# Editing a nanobody against a Desulfovibrio Hpt domain

The target was an Hpt domain-containing protein from Desulfovibrio.

Target sequence: MSTPGFDPDLFLEYLGDDRELAVELLTAFTEDAPVRLADLTSAVEALDFESATRSAHSLKGMCGVLRDREVAALALEMETAARTRDEAALHAALPKLTHGLREVLDRAAAFLASGPRAA

Starting nanobody, numbered sequentially along its chain: EVQLVESGGGLVQPGGSLRLSCAASGGDFDMELAGWFRQAPGKEREFVAAILLEAGLKAYADSVKGRFTISADNSKNTAYLQMNSLKPEDTAVYYCAKRTSGGTKDWGQGTLVTVSS

Predicted starting complex, target first:
């Protein structure tokens, strides 16, 4: 079954089925990604292209490790727009990335709530 | 083939500090994730800390939060674990693991940390 956003099976495969590590990384992601998104949003509002590049790059890396290629691609789109100082592209891409990250965060929280904690 | 070399272990008194290093060598690679695990005598391996190298996201086991800090120097393909306020319960062999974008997992041979009076 293909799902948009976060796929726990792909993530666990990447981690060699290490469920403890998966829980630790997802917990850290759910705490940090919203802060990074807020930093990106502020940077875009201020047209601070260097800060926007750094924040988008971090989000791309996080989503890549989670094996979420769709949201990582949105973060790459943001990073590219920031590097090329393309204001219109930044404003167009930010809502798409924000929506995609919210869905990943919801999926990560659902996994954490339903999963290996009961072991 | 990538080789991982842990270093920095040793004997230290309670309350002391050590800095562990995990250097990668032996080829070109794109590291995404580095981590530290430990195994005390007679116990199962347990997670200590991890860092997403390009993103800078860090995760820690509850038992080490506030005392240990993971970091990385991507230009040297090296991850570090700064261990402060060490306790006898931290005594273990510490192992480094790294993963590439293709998901390859490598383990080092470990470095012994002994915290004892």
């Amino acid at each position: 079954m293909s799902t948009p956003g976060f796929d726990p099976d792909l993530f666990l495969e990447y981690l060699g089925d290490d469920r403890e590590l998966a829980v630790e990384l997802l917990t850290a992601f759910t705490e940090d990604a919203p802060v990074r998104l807020a930093d990106l949003t502020s940077a875009v509002e201020a047209l601070d292209f260097e800060s926007a590049t750094r924040s988008a790059h971090s989000l791309k890396g996080m989503c890549g490790v989670l094996r979420d290629r769709e949201v990582a691609a949105l973060a790459l789109e943001m990073e590219t727009a920031a590097r090329t100082r393309d204001e219109a592209a930044l404003h167009a891409a930010l809502p798409k990335l924000t929506h995609g990250l919210r869905e990943v965060l919801d999926r990560a929280a659902a996994f954490l709530a339903s999963g290996p904690r009961a072991a | 083939e990538v080789q991982l070399v842990e270093s920095g272990g040793g004997l230290v008194q309670p309350g002391g500090s050590l800095r562990l290093s995990c250097a990668a060598s032996g080829g070109d690679f794109d590291m995404e994730l580095a981590g530290w695990f430990r195994q005390a005598p007679g116990k199962e391996r347990e997670f200590v800390a991890a860092i997403l190298l390009e993103a800078g996201l860090k995760a820690y086991a509850d038992s080490v939060k506030g005392r240990f800090t993971i970091s990385a120097d991507n230009s040297k393909n090296t991850a570090y674990l700064q261990m402060n306020s060490l306790k006898p319960e931290d005594t273990a062999v510490y192992y480094c693991a790294k993963r590439t974008s293709g998901g390859t997992k490598d383990w080092g041979q470990g470095t012994l940390v002994t915290v004892s009076s």

All structures here were computed models of the target with the binder, and all binding outcomes were predictions drawn from them, not measurements.

## The CDR loops around target Y14 and S58

The first variant was A50Y+R99W. In the starting design, binder A50 in CDR2 only grazed target L21 and L25, while R99 in CDR3 lay against target Y14 and L15 and hydrogen-bonded to their backbone. The pair was predicted to be a strongly affinity-reducing change, so the starting design remained the current lead. The variant could not be placed reliably on the target. Two new aromatic rings may have crowded the interface, but their effects could not be separated.

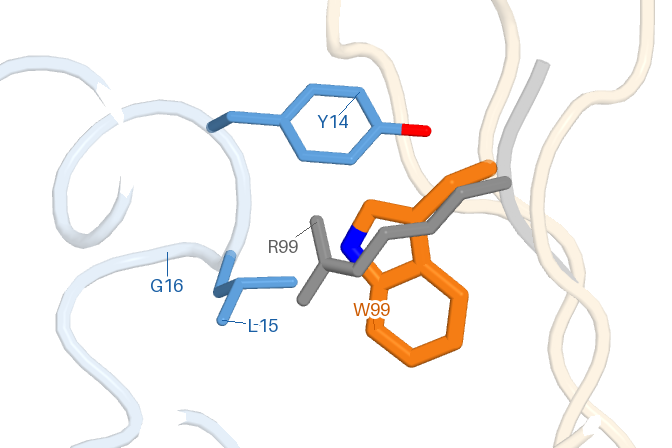
Binder edit R99W beside target Y14, L15 and G16, with the old side chain in gray, the new one in orange and target residues in blue. The close-ups each come from a single predicted structure, whose polar contacts are dashed; the description keeps to bonds found in a majority of the models.

A55S changed a CDR2 alanine that rested on target S58 and G61. In predicted binding against the current lead, the advantage went to the variant, and A55S was carried forward. The serine kept both contacts and also reached target M62. It was probably still small enough to sit close to the helix, with a hydroxyl that suited the partly polar surface.

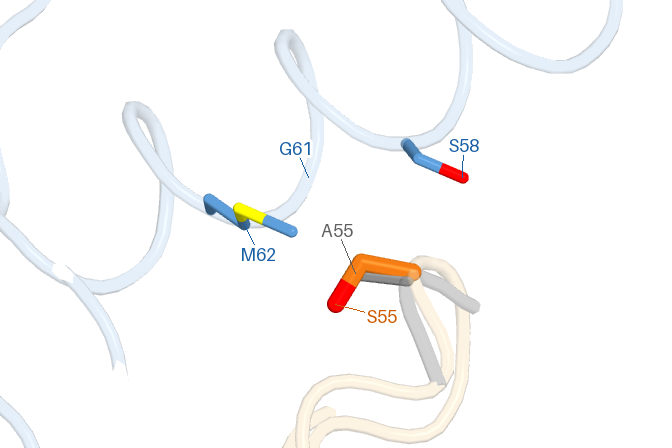
Binder edit A55S with target S58, G61 and M62.

E32L+S55A combined a CDR1 edit with a return to alanine at position 55. Binder E32 had hydrogen-bonded to target Y14, formed a salt bridge with R67 and touched V65, while binder S55 had met target S58, G61 and M62. The variant was predicted to lose a great deal of affinity and was dropped. No dependable bound arrangement emerged. Undoing A55S presumably explained part of the loss, and leucine's inability to make either of glutamate's polar interactions likely added to it.

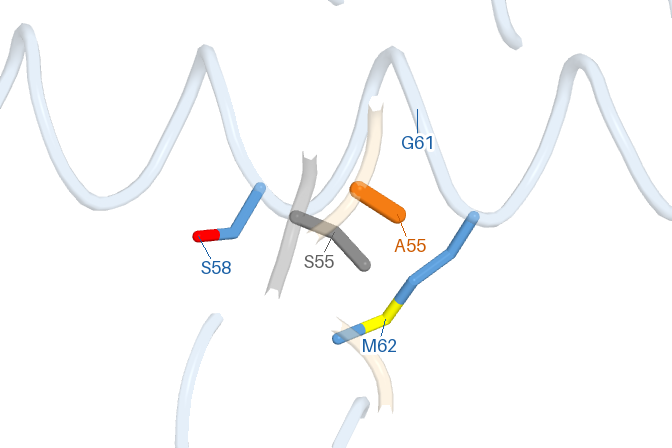
Binder edit S55A with target S58, G61 and M62.

R99V replaced the arginine that lay along target Y14 and L15 and bonded to their backbone. In the modelled complex this was an affinity-enhancing change, and it joined the current lead. Valine retained only the packing against target Y14, and binder T100 lost its backbone hydrogen bond to that residue, but binder K105 gained a salt bridge with target D18. Removing a long, positive side chain may have let the lysine settle against the aspartate.

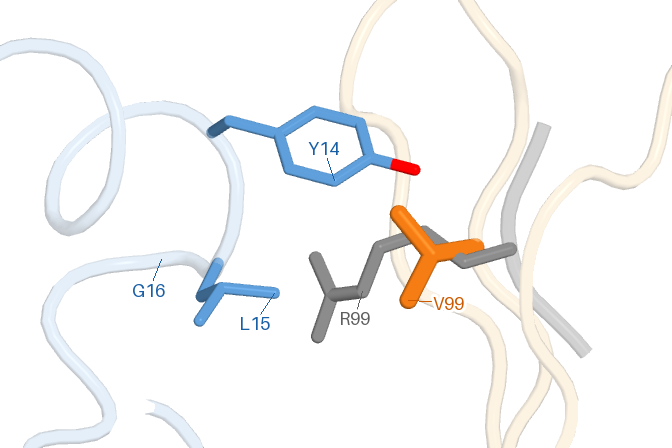
Binder edit R99V near target Y14, L15 and G16.

## The helical face and its polar borders

L57N altered a CDR2 leucine nestled among target A28, F29, D32 and M62. The computed comparison favored the current lead by a wide margin, and the leucine stayed. The variant had no trustworthy position on the target, so its contacts could not be read. Asparagine is close to leucine in size, which suggested that a polar amide was a poor match for this largely nonpolar patch.

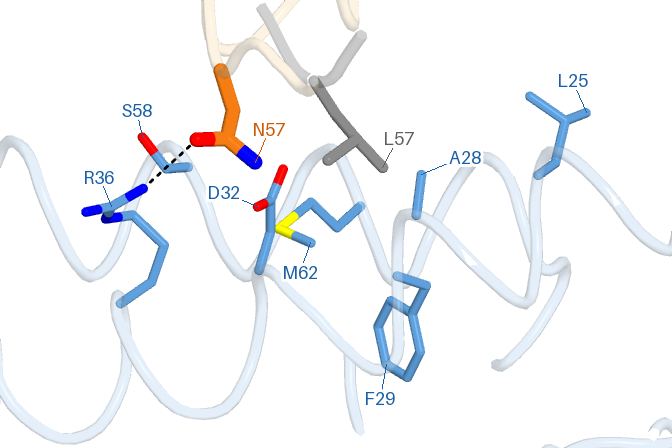
Binder edit L57N among target L25, A28, F29, D32, R36, S58 and M62.

E32Y exchanged the glutamate that bonded to target Y14 and paired with target R67 for a tyrosine. The variant was expected to lose much of its affinity and was not kept. The ring merely brushed target V65, binder L57 lost contact with target F29, and binder D62 came near the like-charged target E24. The likeliest cause was the loss of the salt bridge and hydrogen bond with almost nothing in return.

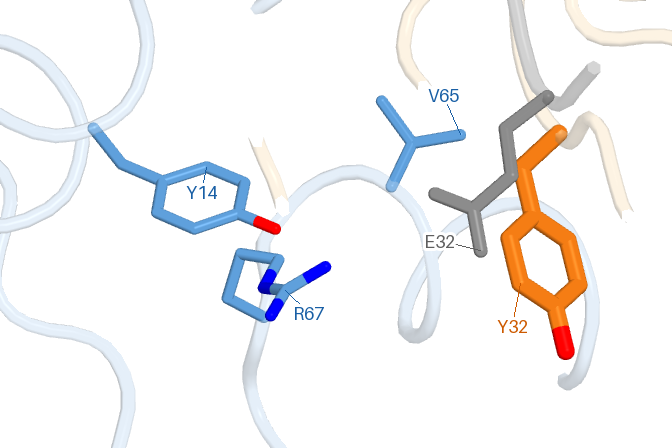
Binder edit E32Y near target Y14, V65 and R67.

E54V+L57T edited two CDR2 residues: E54, which hydrogen-bonded to target H57, and L57, which covered target A28, F29, D32 and M62. Together they were modelled as a sharply affinity-reducing change, and both were discarded. Valine leaned on target H57 and G61. Threonine kept target A28 and D32 and hydrogen-bonded to the latter, but no longer reached F29 or M62. The new bond apparently did not repay the lost packing and the lost histidine bond, though neither edit was isolated.

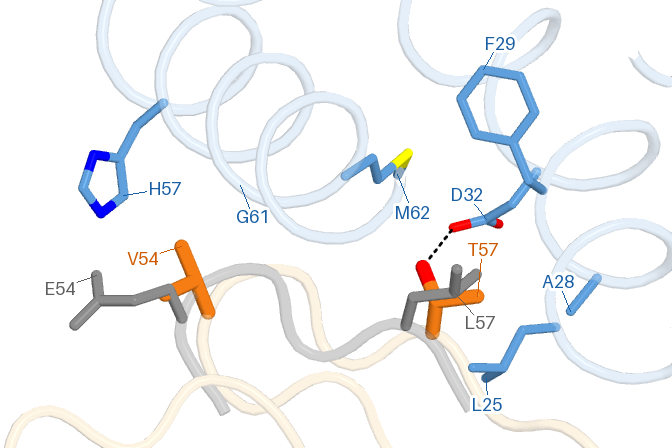
Binder edits L57T+E54V with target L25, A28, F29, D32, H57, G61 and M62.

## CDR3 and CDR2 at the edges of the site

G103T added a side chain to a CDR3 glycine that had only faint contact with target Y14. Predicted binding favored the current lead, which kept its glycine. Threonine skimmed target E13, Y14 and G16, while binder S101 lost its backbone hydrogen bond to target R67. Glycine may have permitted a loop shape that a branched residue could not easily adopt.

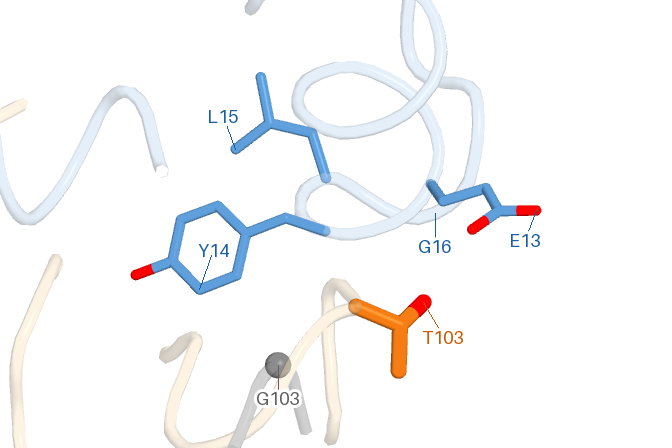
Binder edit G103T beside target E13, Y14, L15 and G16.

E54Q+S101T changed two hydrogen-bonding residues: binder E54, linked to target H57, and binder S101, linked through its backbone to target R67. The variant was predicted to lose affinity and was set aside. Threonine preserved the backbone bond, whereas glutamine barely reached target H57. This pointed to position 54, where the carboxylate may have been a better partner than a neutral amide, but a cost from S101T could not be excluded.

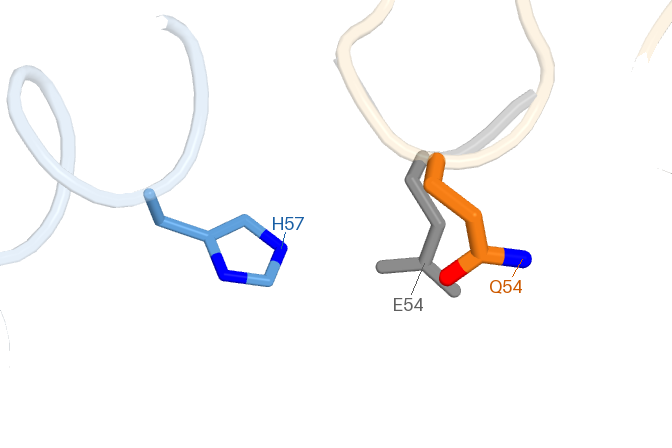
Binder edit E54Q with target H57.

L57V+V99W shortened the leucine on target A28, F29, D32 and M62 and enlarged the valine on target Y14. It was computed to be an affinity-reducing change, leaving the current lead in place. Tryptophan lay against target Y14 and L21 and bonded to the Y14 backbone, but binder V57 fell short of target F29 and M62. Binder K105 lost its salt bridge to target D18, while binder K65 gained one to target E24. The thinner packing at position 57 plausibly outweighed any benefit from the ring.

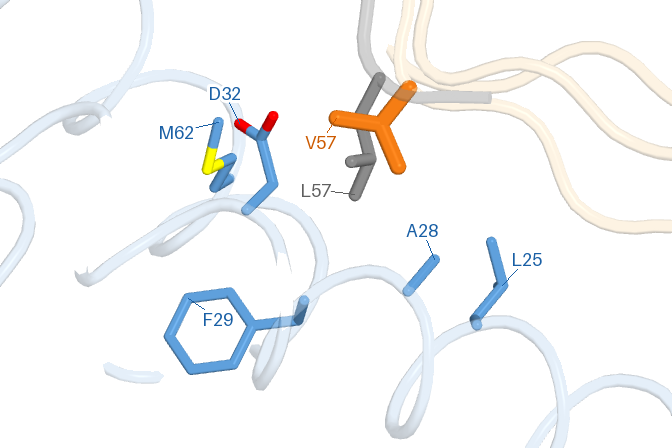
Binder edit L57V among target L25, A28, F29, D32 and M62.

## The nonpolar center near target L25 and V65

L33F+K58N involved a CDR1 leucine resting on target L25 and a CDR2 lysine at the fringe of target A28. In predicted binding, the current lead held a large advantage, and neither edit was retained. Phenylalanine contacted both target L21 and L25, and asparagine stayed as peripheral as the lysine had been. These contacts did not explain the loss.

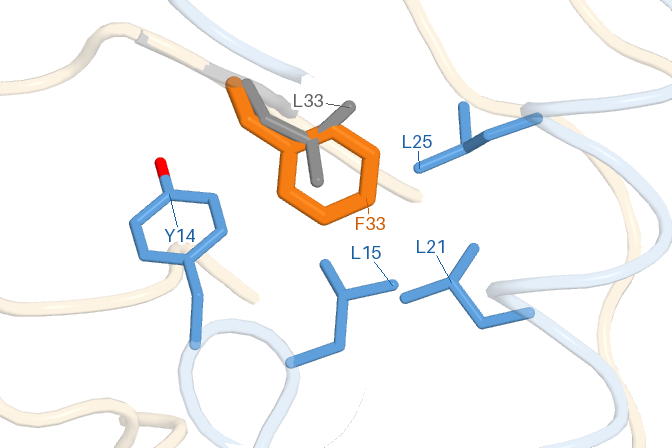
Binder edit L33F near target Y14, L15, L21 and L25.

L52I+T100G reshaped a CDR2 leucine that sat against target V65 and removed a CDR3 side chain that grazed target Y14. The variant was predicted to gain affinity and became the current lead. Isoleucine stayed on target V65, glycine lightly touched target Y14 and R67, and binder E54 gained a salt bridge with target K60. A small adjustment of the loops may have enabled that pairing, but the credit could not be assigned to either edit.

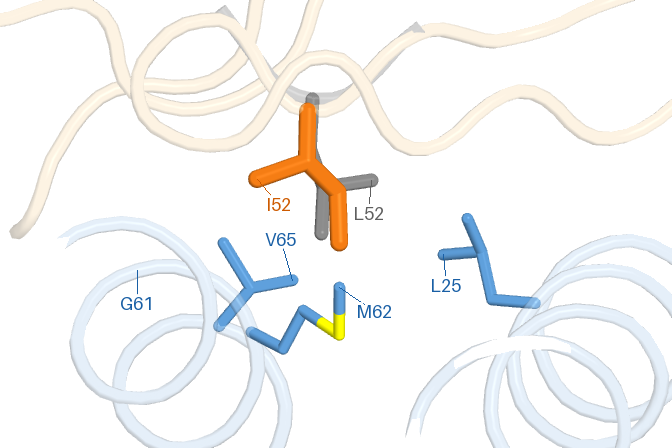
Binder edit L52I with target L25, G61, M62 and V65.

I52F put a ring in place of the isoleucine on target V65. The change was modelled as roughly affinity-neutral, and isoleucine was retained. Phenylalanine spread across target L25, M62, V65 and L66, and binder F37 picked up target L21. However, binder E54 lost its salt bridge to target K60 and its contact with G61, and binder A59 parted from target E24. The gains and losses seemed to cancel.

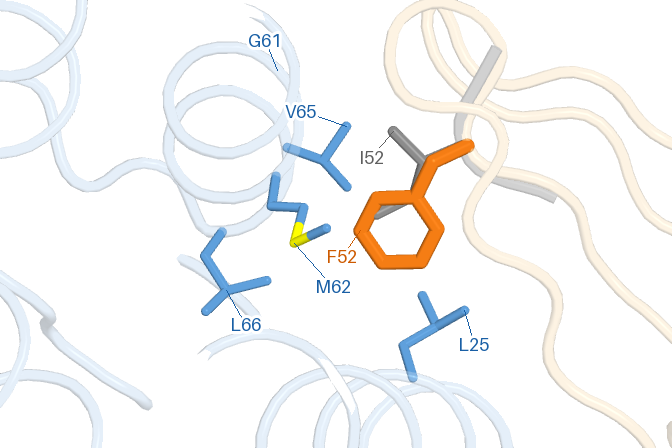
Binder edit I52F with target L25, G61, M62, V65 and L66.

## From target Y14 to the helix bearing F29

L33R+G100Q introduced long polar side chains in place of the leucine on target L25 and the glycine skirting target Y14 and R67. The predicted advantage lay heavily with the current lead, so both edits were dropped. Arginine turned to target Y14 and bonded to its backbone, and glutamine made a backbone-to-backbone hydrogen bond with target G16. The binder shifted on the target, and its E32 lost both the bond to target Y14 and the salt bridge to R67. A charge at a nonpolar site may have driven the shift, although G100Q could have contributed.

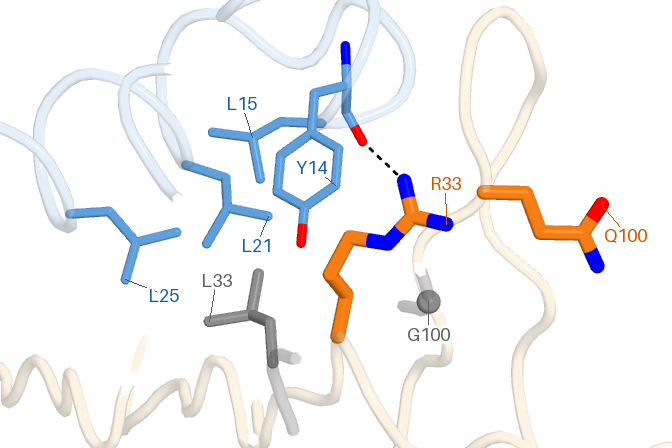
Binder edits L33R+G100Q with target Y14, L15, L21 and L25.

V99F+K105R edited two CDR3 residues: V99, which touched target Y14, and K105, which bonded to the backbone of target L15 and paired with target D18. The variant was expected to gain affinity, and both edits were carried forward. Phenylalanine covered target Y14 and L15 and made a backbone hydrogen bond to Y14. Arginine gave up the salt bridge and bonded to the backbone of target E13 and Y14. Broader packing and new backbone bonds probably fitted this helix end better, though the share of each edit remained unknown.

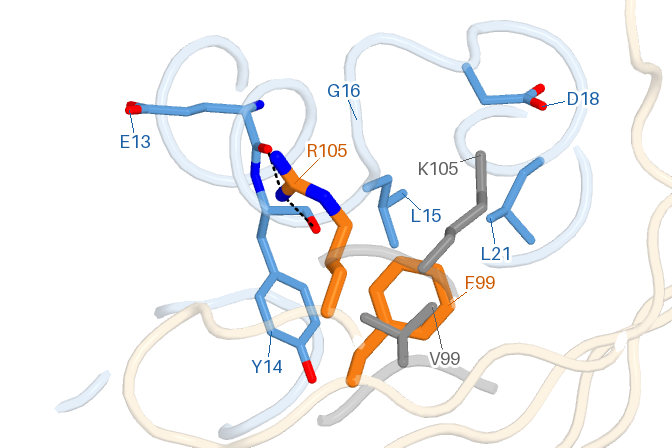
Binder edits K105R+V99F with target E13, Y14, L15, G16, D18 and L21.

L33Y replaced a leucine that by then contacted both target L25 and V65. It was predicted to be a strongly affinity-reducing change and was not adopted. Tyrosine met target L21 instead, binder I52 lost target G61 and M62, and binder K65 lost its salt bridge with target E24. Taken with the phenylalanine and arginine variants, this suggested that larger side chains at position 33 unsettled the fit.

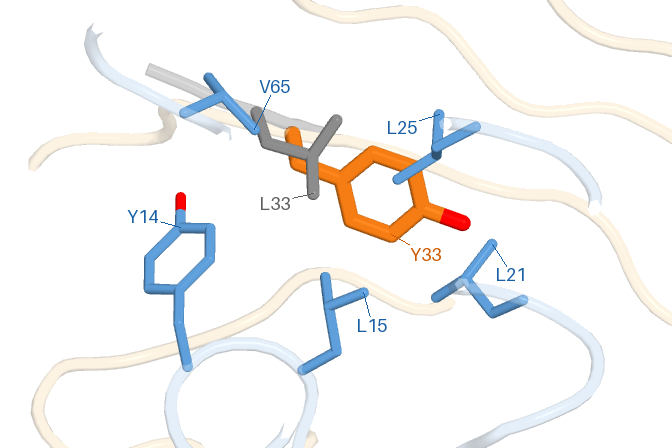
Binder edit L33Y near target Y14, L15, L21, L25 and V65.

L57F enlarged the leucine seated on target A28, F29, D32 and M62. In computed binding, the current lead came out far ahead and stayed unchanged. The ring missed target F29, while binder L33, I52 and E54 lost contact with target V65, L25 and G61, respectively. New salt bridges from binder R45 and K65 to target D18 and E31 did not make up the difference. The patch appeared to select for shape as well as nonpolar character.

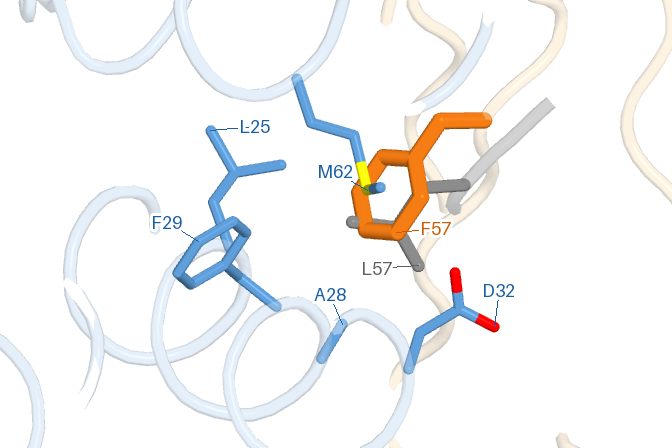
Binder edit L57F among target L25, A28, F29, D32 and M62.

## The whole interface

The best design overall carried L52I+A55S+R99F+T100G+K105R. It was predicted to bind far better than the starting nanobody, and its interface was modelled with confidence.

Final sequence: EVQLVESGGGLVQPGGSLRLSCAASGGDFDMELAGWFRQAPGKEREFVAAIILESGLKAYADSVKGRFTISADNSKNTAYLQMNSLKPEDTAVYYCAKFGSGGTRDWGQGTLVTVSS

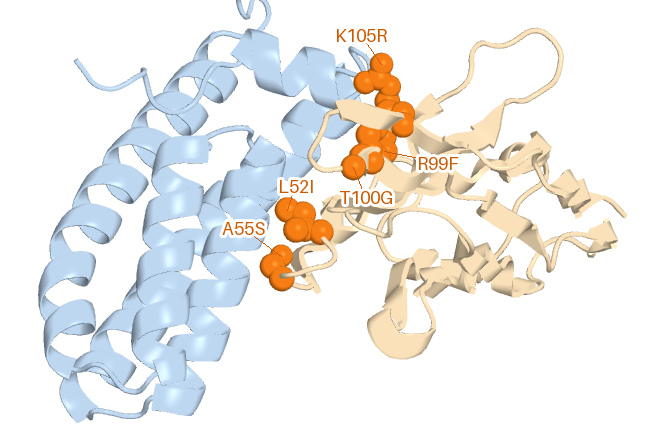
The final complex, with the target in pale blue, the binder in pale orange and side chains that differ from the start as orange spheres.

The predictions favored a nonpolar center built from medium-sized aliphatic side chains: binder L57 on target A28, F29 and M62, binder L33 on target L25 and V65, and binder I52 on target L25, G61, M62 and V65. Of these positions, only 52 tolerated a ring. Around the center, they favored glutamate at binder position 32, facing target Y14, R67 and R69, and probably at 54, facing target H57 and K60, with serine preferred to alanine at 55. In CDR3, they favored F99 together with R105 against the target's E13 to L15 stretch, the binder S101 backbone within reach of target R67, and glycine over threonine at 103.

The changes to avoid, on these predictions, were removing the acid at binder position 32, enlarging position 33, and making position 57 polar, shorter or aromatic. New contacts often brought no predicted gain when they came at the expense of these central interactions.